# Side-chain changes in a nanobody against a RelE/ParE family toxin

A lone cysteine sat on an acidic helix at the centre of this binding site. The target was a type II toxin-antitoxin system RelE/ParE family toxin from Eggerthellaceae, and the binder was a 120-residue nanobody. All structures and binding changes here were computed predictions, not experimental observations.

Target sequence: MGYTVNKSLRFECDYGDILAYLVDDLKSPRSALALINEMDRVIDFLETTPFANSVSTKPTLAKNEYREMTVKSYVVVYRVQESIVHLVRMFHQTQRYERFVMEWER

Starting nanobody: QVQLVESGGGVVQPGRSLRLSCAASGFTVSSYNGGWYRQAPGKQRELVASIFPFFSRQNYADSVKGRFTISRDNSKNTMYLQMNSLKPEDTAVYYCATKPRRGPDGPLYWGQGTQVTVSS

Predicted starting complex, target first:
Amino acid sequence: MGYTVNKSLRFECDYGDILAYLVDDLKSPRSALALINEMDRVIDFLETTPFANSVSTKPTLAKNEYREMTVKSYVVVYRVQESIVHLVRMFHQTQRYERFVMEWER
Amino acid sequence: QVQLVESGGGVVQPGRSLRLSCAASGFTVSSYNGGWYRQAPGKQRELVASIFPFFSRQNYADSVKGRFTISRDNSKNTMYLQMNSLKPEDTAVYYCATKPRRGPDGPLYWGQGTQVTVSS
């Protein structure tokens, strides 16, 4: 049984901002490539096992059935609807990110 | 002030082509992701194409793969959507969107939309 992983533009922008920071600000293209490789593995994993991570313990996120997946020092916020895994946002794990997710879902 | 202005929409026959432009002002677009959404009457807005400047990546909705191409011209501060082999189901208002400031609280800016109508 497989799932299709769908990325929103907001997720793509979050991801792109992180990659740009690693390359442009930290001068570490190797860290950016490592993140890309790990994200690819995580996406492959979500295509088969999207429920392996529990629903978020943060009340705002839990109410809307958001799940979280750690990718390096980052958190991917996602939700499963039928056979589609929707990647919604991506944040650094130290951010207080729950307040940002509810601003925009699509 | 940040502004995005779409242009290039119109009424065309099936099988024809259009090129949409998204001209940005008030900021430089050289270092962030952008994309095109479309919304047909009574339907949810759908992401059609996105461009990811690192490693020259682009993404497309399955319904437009092979027919649409997203691109950028940094010298003109403009993003494009080349739409070939247009079909009636491509009829929609097309919106460009970009995020000029990095960070989780940076806003997405949206254009006001350009109508594309594909009919005989």
């Amino acid at each position: 049984m497989g799932y299709t992983v769908n990325k929103s533009l907001r997720f793509e922008c979050d991801y792109g901002d992180i990659l740009a920071y690693l390359v442009d600000d930290l001068k570490s293209p190797r860290s950016a490539l490592a993140l890309i490789n790990e994200m690819d593995r995580v996406i492959d994993f979500l295509e088969t096992t999207p429920f392996a991570n529990s629903v978020s313990t943060k009340p705002t996120l839990a109410k809307n059935e958001y799940r979280e997946m750690t990718v390096k020092s980052y958190v991917v916020v996602y939700r499963v609807q039928e056979s589609i895994v929707h990647l919604v946002r991506m944040f650094h794990q130290t951010q207080r990110y729950e307040r940002f997710v509810m601003e925009w879902e699509r | 002030q940040v502004q995005l202005v779409e242009s290039g929409g119109g009424v065309v026959q099936p099988g024809r082509s259009l090129r949409l432009s998204c001209a940005a002002s008030g900021f430089t677009v050289s270092s962030y992701n952008g994309g095109w959404y479309r919304q047909a009457p009574g339907k949810q807005r759908e992401l059609v194409a996105s461009i990811f400047p690192f490693f020259s990546r682009q993404n497309y909705a399955d319904s437009v793969k092979g027919r649409f191409t997203i691109s950028r011209d940094n010298s003109k501060n403009t993003m494009y959507l080349q739409m070939n082999s247009l079909k009636p189901e491509d009829t929609a208002v097309y919106y460009c969107a970009t995020k000029p400031r990095r960070g989780p609280d940076g806003p997405l800016y949206w254009g006001q939309g350009t109508q594309v109508t594909v009919s005989s």

Numbering ran sequentially along each chain, not by an antibody scheme. Every change was made in the binder, on the running best, which at first was the starting nanobody.

## p.Arg102Phe and p.Leu108Trp

Benchmarked against the running best, the p.Arg102Phe, p.Leu108Trp mutant ranked far lower for predicted binding. In CDR3, Arg102 had formed salt bridges with target Asp24 and Asp25, while Leu108 lay against target Arg10. The mutant could not be placed reliably, but two bulky rings may have fitted this charged surface poorly.

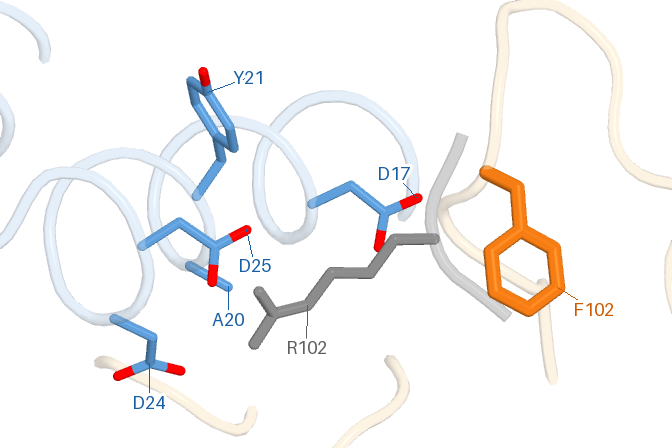
p.Arg102Phe overlaid on the earlier pose near target Asp24 and Asp25, with the old side chain gray, the new one orange and target residues blue. Here and below, any dashes link polar atoms that lie close in one sampled model; the text goes by what most predictions agree on, which may be fewer bonds.

## p.Ser31Val and p.Phe54Val

My read on p.Ser31Val with p.Phe54Val was a loss in predicted affinity. Ser31 in CDR1 had no steady partner, whereas Phe54 in CDR2 had covered target Ala20, Val23 and Asp24. No dependable pose emerged to show which valine was responsible.

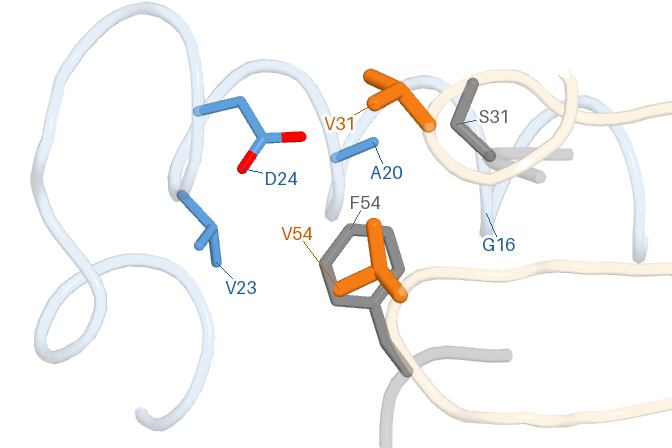
p.Phe54Val and p.Ser31Val, with target Ala20, Val23 and Asp24.

## p.Asn33Arg and p.Ser50Arg

For p.Asn33Arg with p.Ser50Arg, modelled binding was much lower. Asn33 in CDR1 had rested on target Cys13, and Ser50 in CDR2 had hydrogen-bonded to target Glu12. Arginine's charge might have suited the acidic helix, but two long side chains probably lacked room. The mutant's pose remained uncertain.

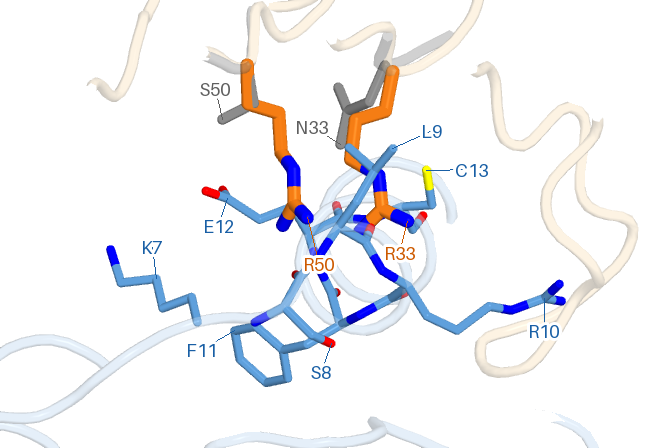
p.Asn33Arg and p.Ser50Arg overlaid on the earlier pose near target Glu12 and Cys13.

## p.Phe52Pro, p.Phe55Val and p.Asp105Tyr

Together, p.Phe52Pro, p.Phe55Val and p.Asp105Tyr were predicted to make the nanobody bind far worse. In CDR2, Phe52 had covered target Tyr15, Gly16 and Leu19, and Phe55 had met target Ile36. Asp105 in CDR3 had only grazed the target. Losing both rings plausibly removed hydrophobic packing, though no reliable structure showed this.

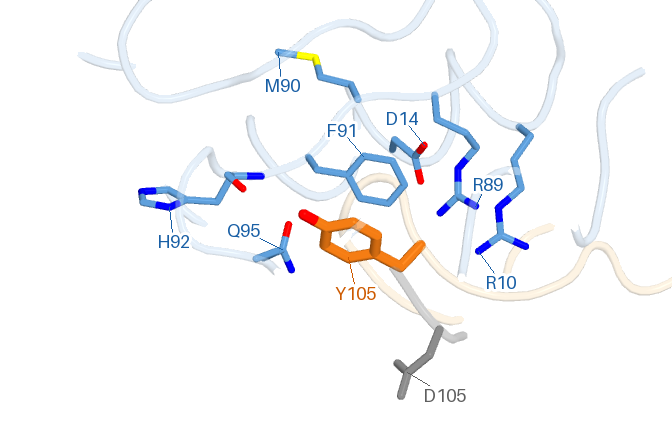
p.Asp105Tyr overlaid on the earlier pose near target Arg10, Arg89 and Phe91.

## p.Phe54Val and p.Arg102Pro

Carrying p.Phe54Val and p.Arg102Pro, the modelled complex appeared more stable than the running best. Val54 sat against target Leu19, Ala20 and Val23, a nonpolar patch suited to a compact hydrophobic side chain. Pro102 gave up the arginine's salt bridges and only brushed target Asp17.

In the binder framework, Tyr37 gained contact with target Ser8, while Leu47 met target Lys7 and made a backbone hydrogen bond to target Asn6. These gains may have outweighed the lost charge pairs. Both changes were carried forward, although neither could be credited alone.

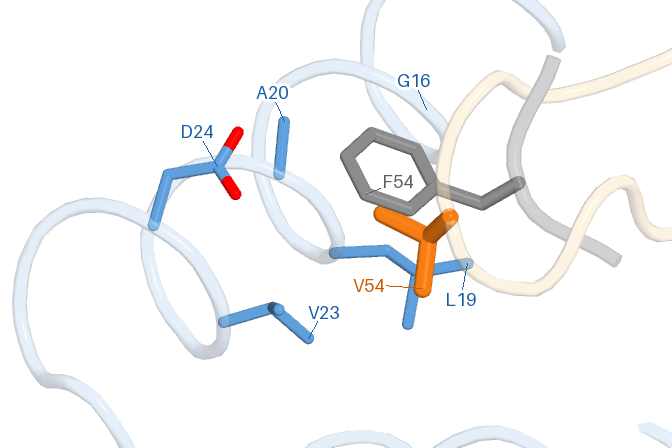
p.Phe54Val beside target Leu19, Ala20 and Val23.

## p.Pro53Arg, p.Gln58Thr and p.Pro102Arg

The takeaway for p.Pro53Arg, p.Gln58Thr and p.Pro102Arg was that predicted binding improved. In CDR2, Pro53 had lacked a steady partner, but Arg53 formed a salt bridge with target Asp24. The restored Arg102 lay along target Asp17 and paired with target Asp25. Binder position 58 made no lasting contact either way.

Matching the neighbouring aspartates from separate loops probably helped, despite a lost hydrogen bond from binder Asn33 to the target Cys13 backbone. All three changes were kept.

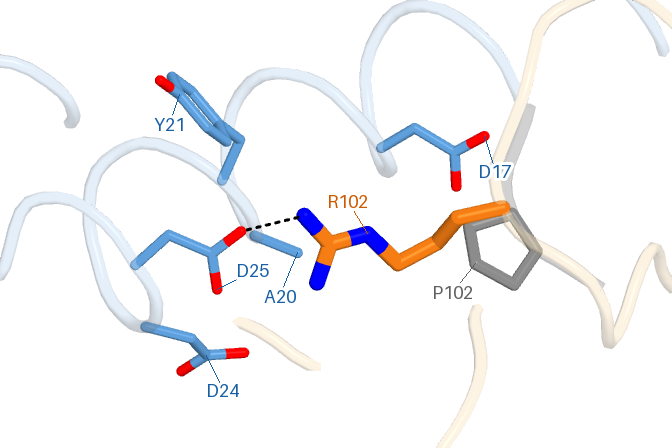
p.Pro102Arg beside target Asp17, Asp24 and Asp25.

## p.Phe52Gly and p.Arg57Tyr

Against the running best, the p.Phe52Gly, p.Arg57Tyr mutant ranked far lower for computed binding. Gly52 lost the ring's contacts with target Glu12, Tyr15, Gly16 and Leu19. Arg57 in CDR2 had leaned on target Ile36 and paired with target Asp40, whereas Tyr57 met target Tyr15 and Leu19. That replacement ring apparently could not compensate, and framework contacts with target Asn6, Lys7 and Ser8 also disappeared.

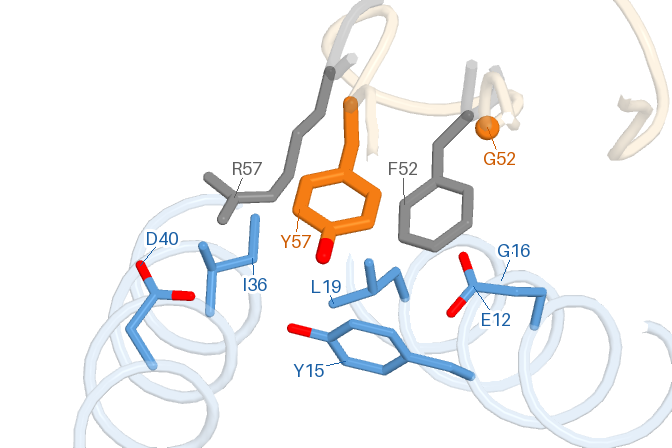
p.Arg57Tyr and p.Phe52Gly, with target Tyr15, Leu19, Ile36 and Asp40.

## p.Gly34Met and p.Arg101His

Together, p.Gly34Met and p.Arg101His were predicted to make the nanobody bind better. Position 34 in CDR1 had no steady target contact before or after. In CDR3, His101 lost the arginine's faint touch on target Asp17, and Arg102 stopped resting on that aspartate. The contacts did not explain the gain, though an effect on loop shape was possible. Both changes joined the running best.

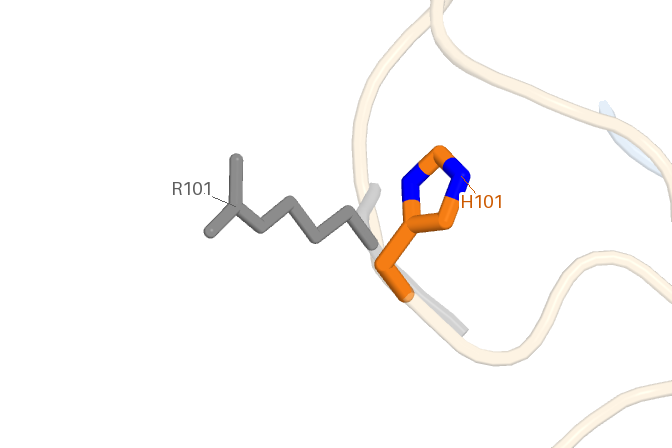
p.Arg101His, with no target residue close enough to draw.

## p.Phe52Ala, p.Arg57Ser and p.Arg102Pro

With p.Phe52Ala, p.Arg57Ser and p.Arg102Pro, the modelled complex appeared much less stable. The changes removed the ring over target Gly16 and the arginines paired with target Asp40 and Asp25. No trustworthy pose resulted, so a combined loss of packing and charge pairing was only an inference.

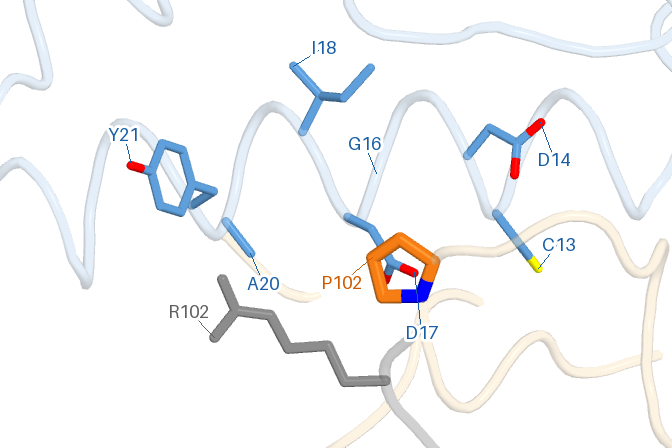
p.Arg102Pro overlaid on the earlier pose near target Asp17, Ala20 and Tyr21.

## p.Phe52Gly and p.Arg102Pro

The takeaway for p.Phe52Gly with p.Arg102Pro was that predicted binding deteriorated sharply. Binder Arg57 remained this time, yet the mutant had no convincing placement. Because Pro102 had once appeared in an improved design, the missing Phe52 ring was the stronger suspect.

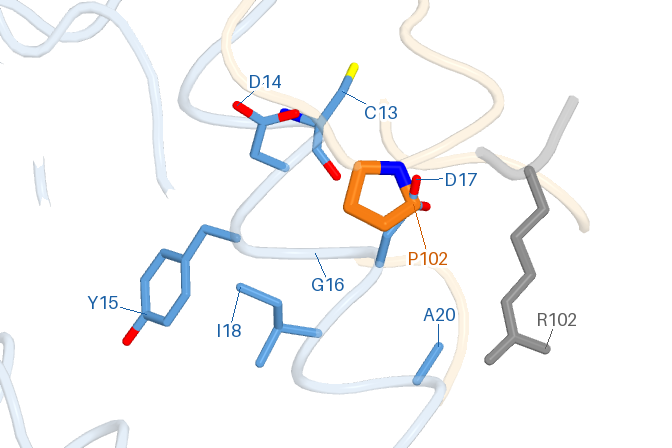
p.Arg102Pro overlaid on the earlier pose near target Gly16, Asp17 and Ala20.

## p.Phe52Ala and p.Arg102Pro

Compared with the running best, the p.Phe52Ala, p.Arg102Pro mutant ranked far lower for predicted binding. Ala52 made no steady contact, and Pro102 exchanged the salt bridge to target Asp25 for a light touch on target Asp17. Having no side chain, target Gly16 probably left a hollow that a phenyl ring could fill and a methyl group could not reach.

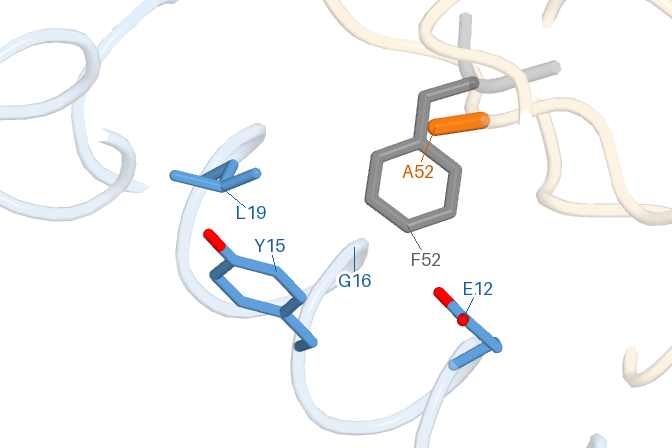
p.Phe52Ala facing target Glu12, Tyr15, Gly16 and Leu19.

## p.Asn33Leu and p.Arg57Asn

I read p.Asn33Leu with p.Arg57Asn as a loss in computed affinity. Asn33 had by now only skimmed the helix, and Leu33 pressed a nonpolar group against target Glu12. Asn57 scarcely reached target Ile36 and lost the salt bridge to target Asp40, so that position seemed to need length and positive charge.

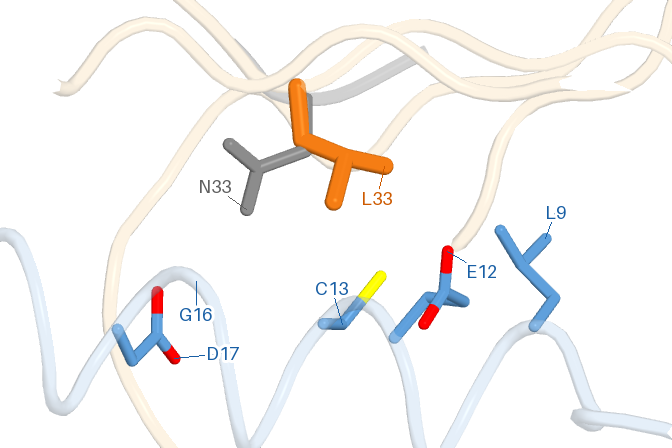
p.Asn33Leu beside target Glu12 and Cys13.

## p.Asn33Ser, p.Arg102Tyr and p.Gly106Lys

For p.Asn33Ser, p.Arg102Tyr and p.Gly106Lys, expected binding was much lower. Ser33 only grazed target Gly16, and Tyr102 lay on target Asp17 without the salt bridge to target Asp25. Lys106 in CDR3 kept the backbone hydrogen bond to target Arg10, and binder Pro104 gained contact with target Phe100. Lost charge pairing or reduced loop flexibility could have contributed.

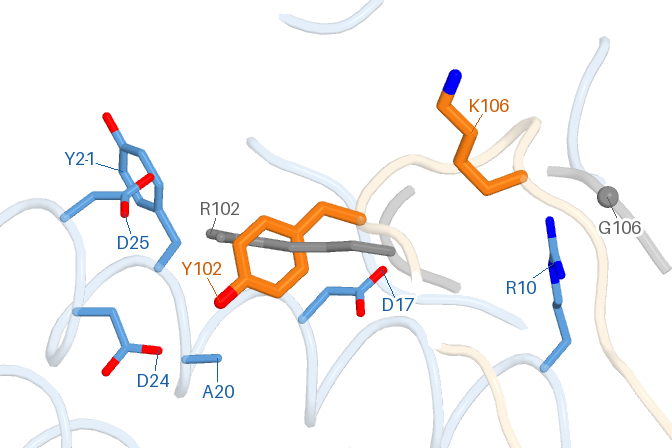
p.Arg102Tyr and p.Gly106Lys, with target Arg10, Asp17 and Asp25.

## p.Arg102Tyr and p.Asp105Glu

Combined, p.Arg102Tyr and p.Asp105Glu were predicted to make the nanobody bind far worse. Arg102 had paired with target Asp25, while Asp105 had merely brushed target Arg10. The new pose was unresolved, but every mutant with an aromatic residue at 102 had fared badly, suggesting that rings suited it poorly.

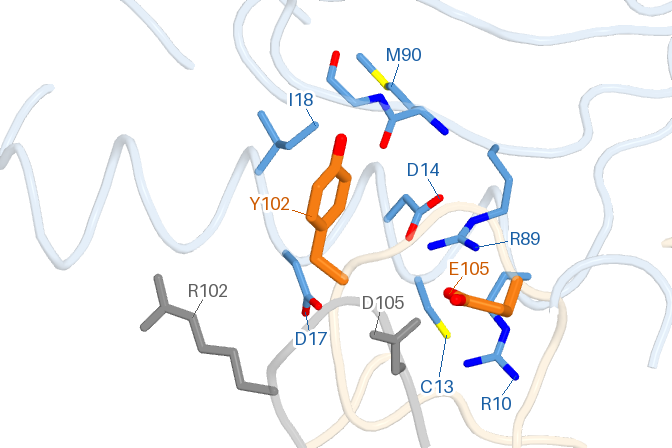
p.Arg102Tyr and p.Asp105Glu overlaid on the earlier pose near target Arg10, Asp17 and Arg89.

## p.Arg57Asn and p.Asn59Glu

Carrying p.Arg57Asn and p.Asn59Glu, the computed complex appeared far less stable. Asn57 again lost the salt bridge to target Asp40. In CDR2, Glu59 turned a slight contact with target Lys7 into a salt bridge, but also approached target Glu12 and Asp40. Repulsion probably outweighed the new pair, and binder Tyr37 and Leu47 lost hydrogen bonds too.

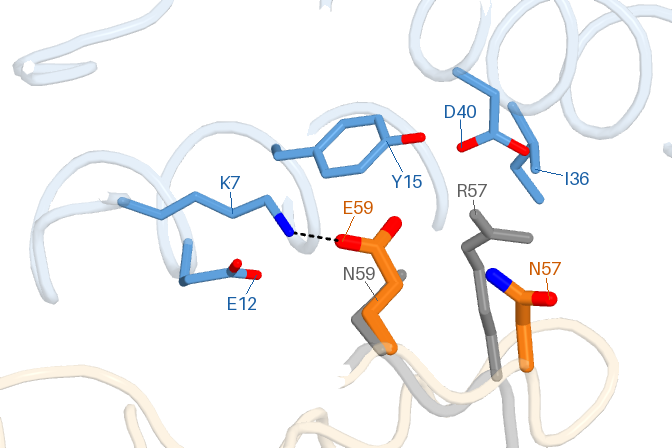
p.Asn59Glu and p.Arg57Asn, with target Lys7, Glu12 and Asp40.

## p.Asn33His, p.Phe52Ile and p.Pro104Tyr

The upshot of p.Asn33His, p.Phe52Ile and p.Pro104Tyr was that predicted binding deteriorated. His33 settled against target Glu12 and Cys13. Tyr104 in CDR3 kept the backbone hydrogen bond to target Arg89, added one to the target His92 backbone, and met target Asp14, Phe91, Gln95 and Phe100. Ile52, however, hardly reached target Gly16 and Leu19. The added contacts apparently did not make up for the flat ring.

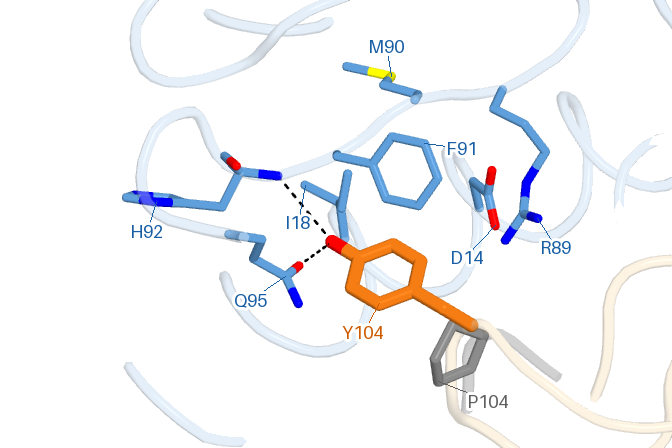
p.Pro104Tyr among target Asp14, Arg89, Phe91, His92 and Gln95.

## p.Phe52Gly and p.Lys99Tyr

Benchmarked against the running best, the p.Phe52Gly, p.Lys99Tyr mutant ranked far lower for modelled binding. Gly52 again lost hold of the helix. In CDR3, Tyr99 still touched target Cys13 but lacked lysine's salt bridge to target Asp17. The nanobody shifted and its framework contacts rearranged, plausibly because two anchors had gone together.

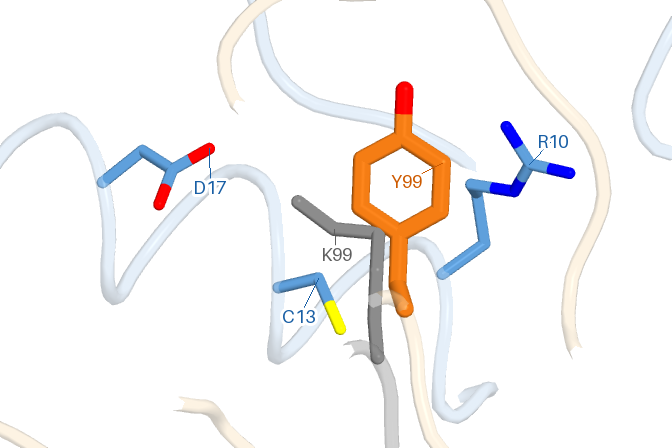
p.Lys99Tyr beside target Arg10, Cys13 and Asp17.

## The overall best and what the predictions favored

The best design carried p.Gly34Met, p.Pro53Arg, p.Phe54Val, p.Gln58Thr and p.Arg101His. It ranked far above the start for predicted binding, with moderate confidence in its interface.

Final nanobody: QVQLVESGGGVVQPGRSLRLSCAASGFTVSSYNMGWYRQAPGKQRELVASIFRVFSRTNYADSVKGRFTISRDNSKNTMYLQMNSLKPEDTAVYYCATKPHRGPDGPLYWGQGTQVTVSS

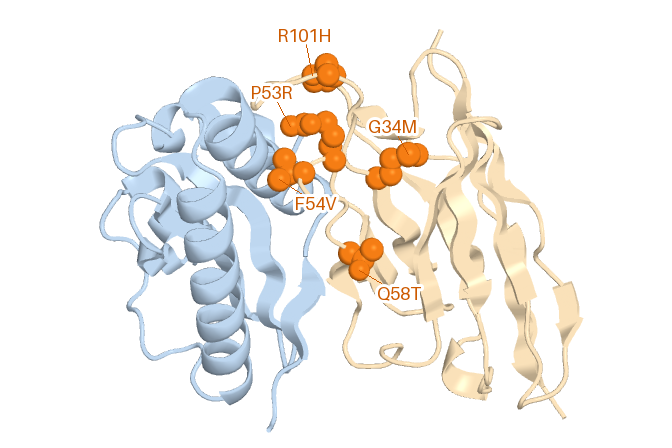
The whole final complex, with the target pale blue, the binder pale orange and side chains that differ from the start as orange spheres.

The predictions favored a hydrophobic centre bordered by positive charge. Binder Phe52 laid an aromatic ring over target Gly16, with compact Val54 and aromatic Phe55 covering nearby nonpolar surface. Binder Lys99, Arg53, Arg102 and Arg57 paired with target Asp17, Asp24, Asp25 and Asp40, respectively. The binder's small, polar Ser50 hydrogen-bonded to target Glu12, while its Tyr37 and Leu47 held the target stretch from Asn6 to Leu9.

Because changes always came in groups, these preferences remained inferences. The predictions argued against replacing the binder's Phe52, crowding positions 33 and 50 with arginines, removing the charge at 57 or 99, putting an aromatic ring at 102, or placing an acid at 59.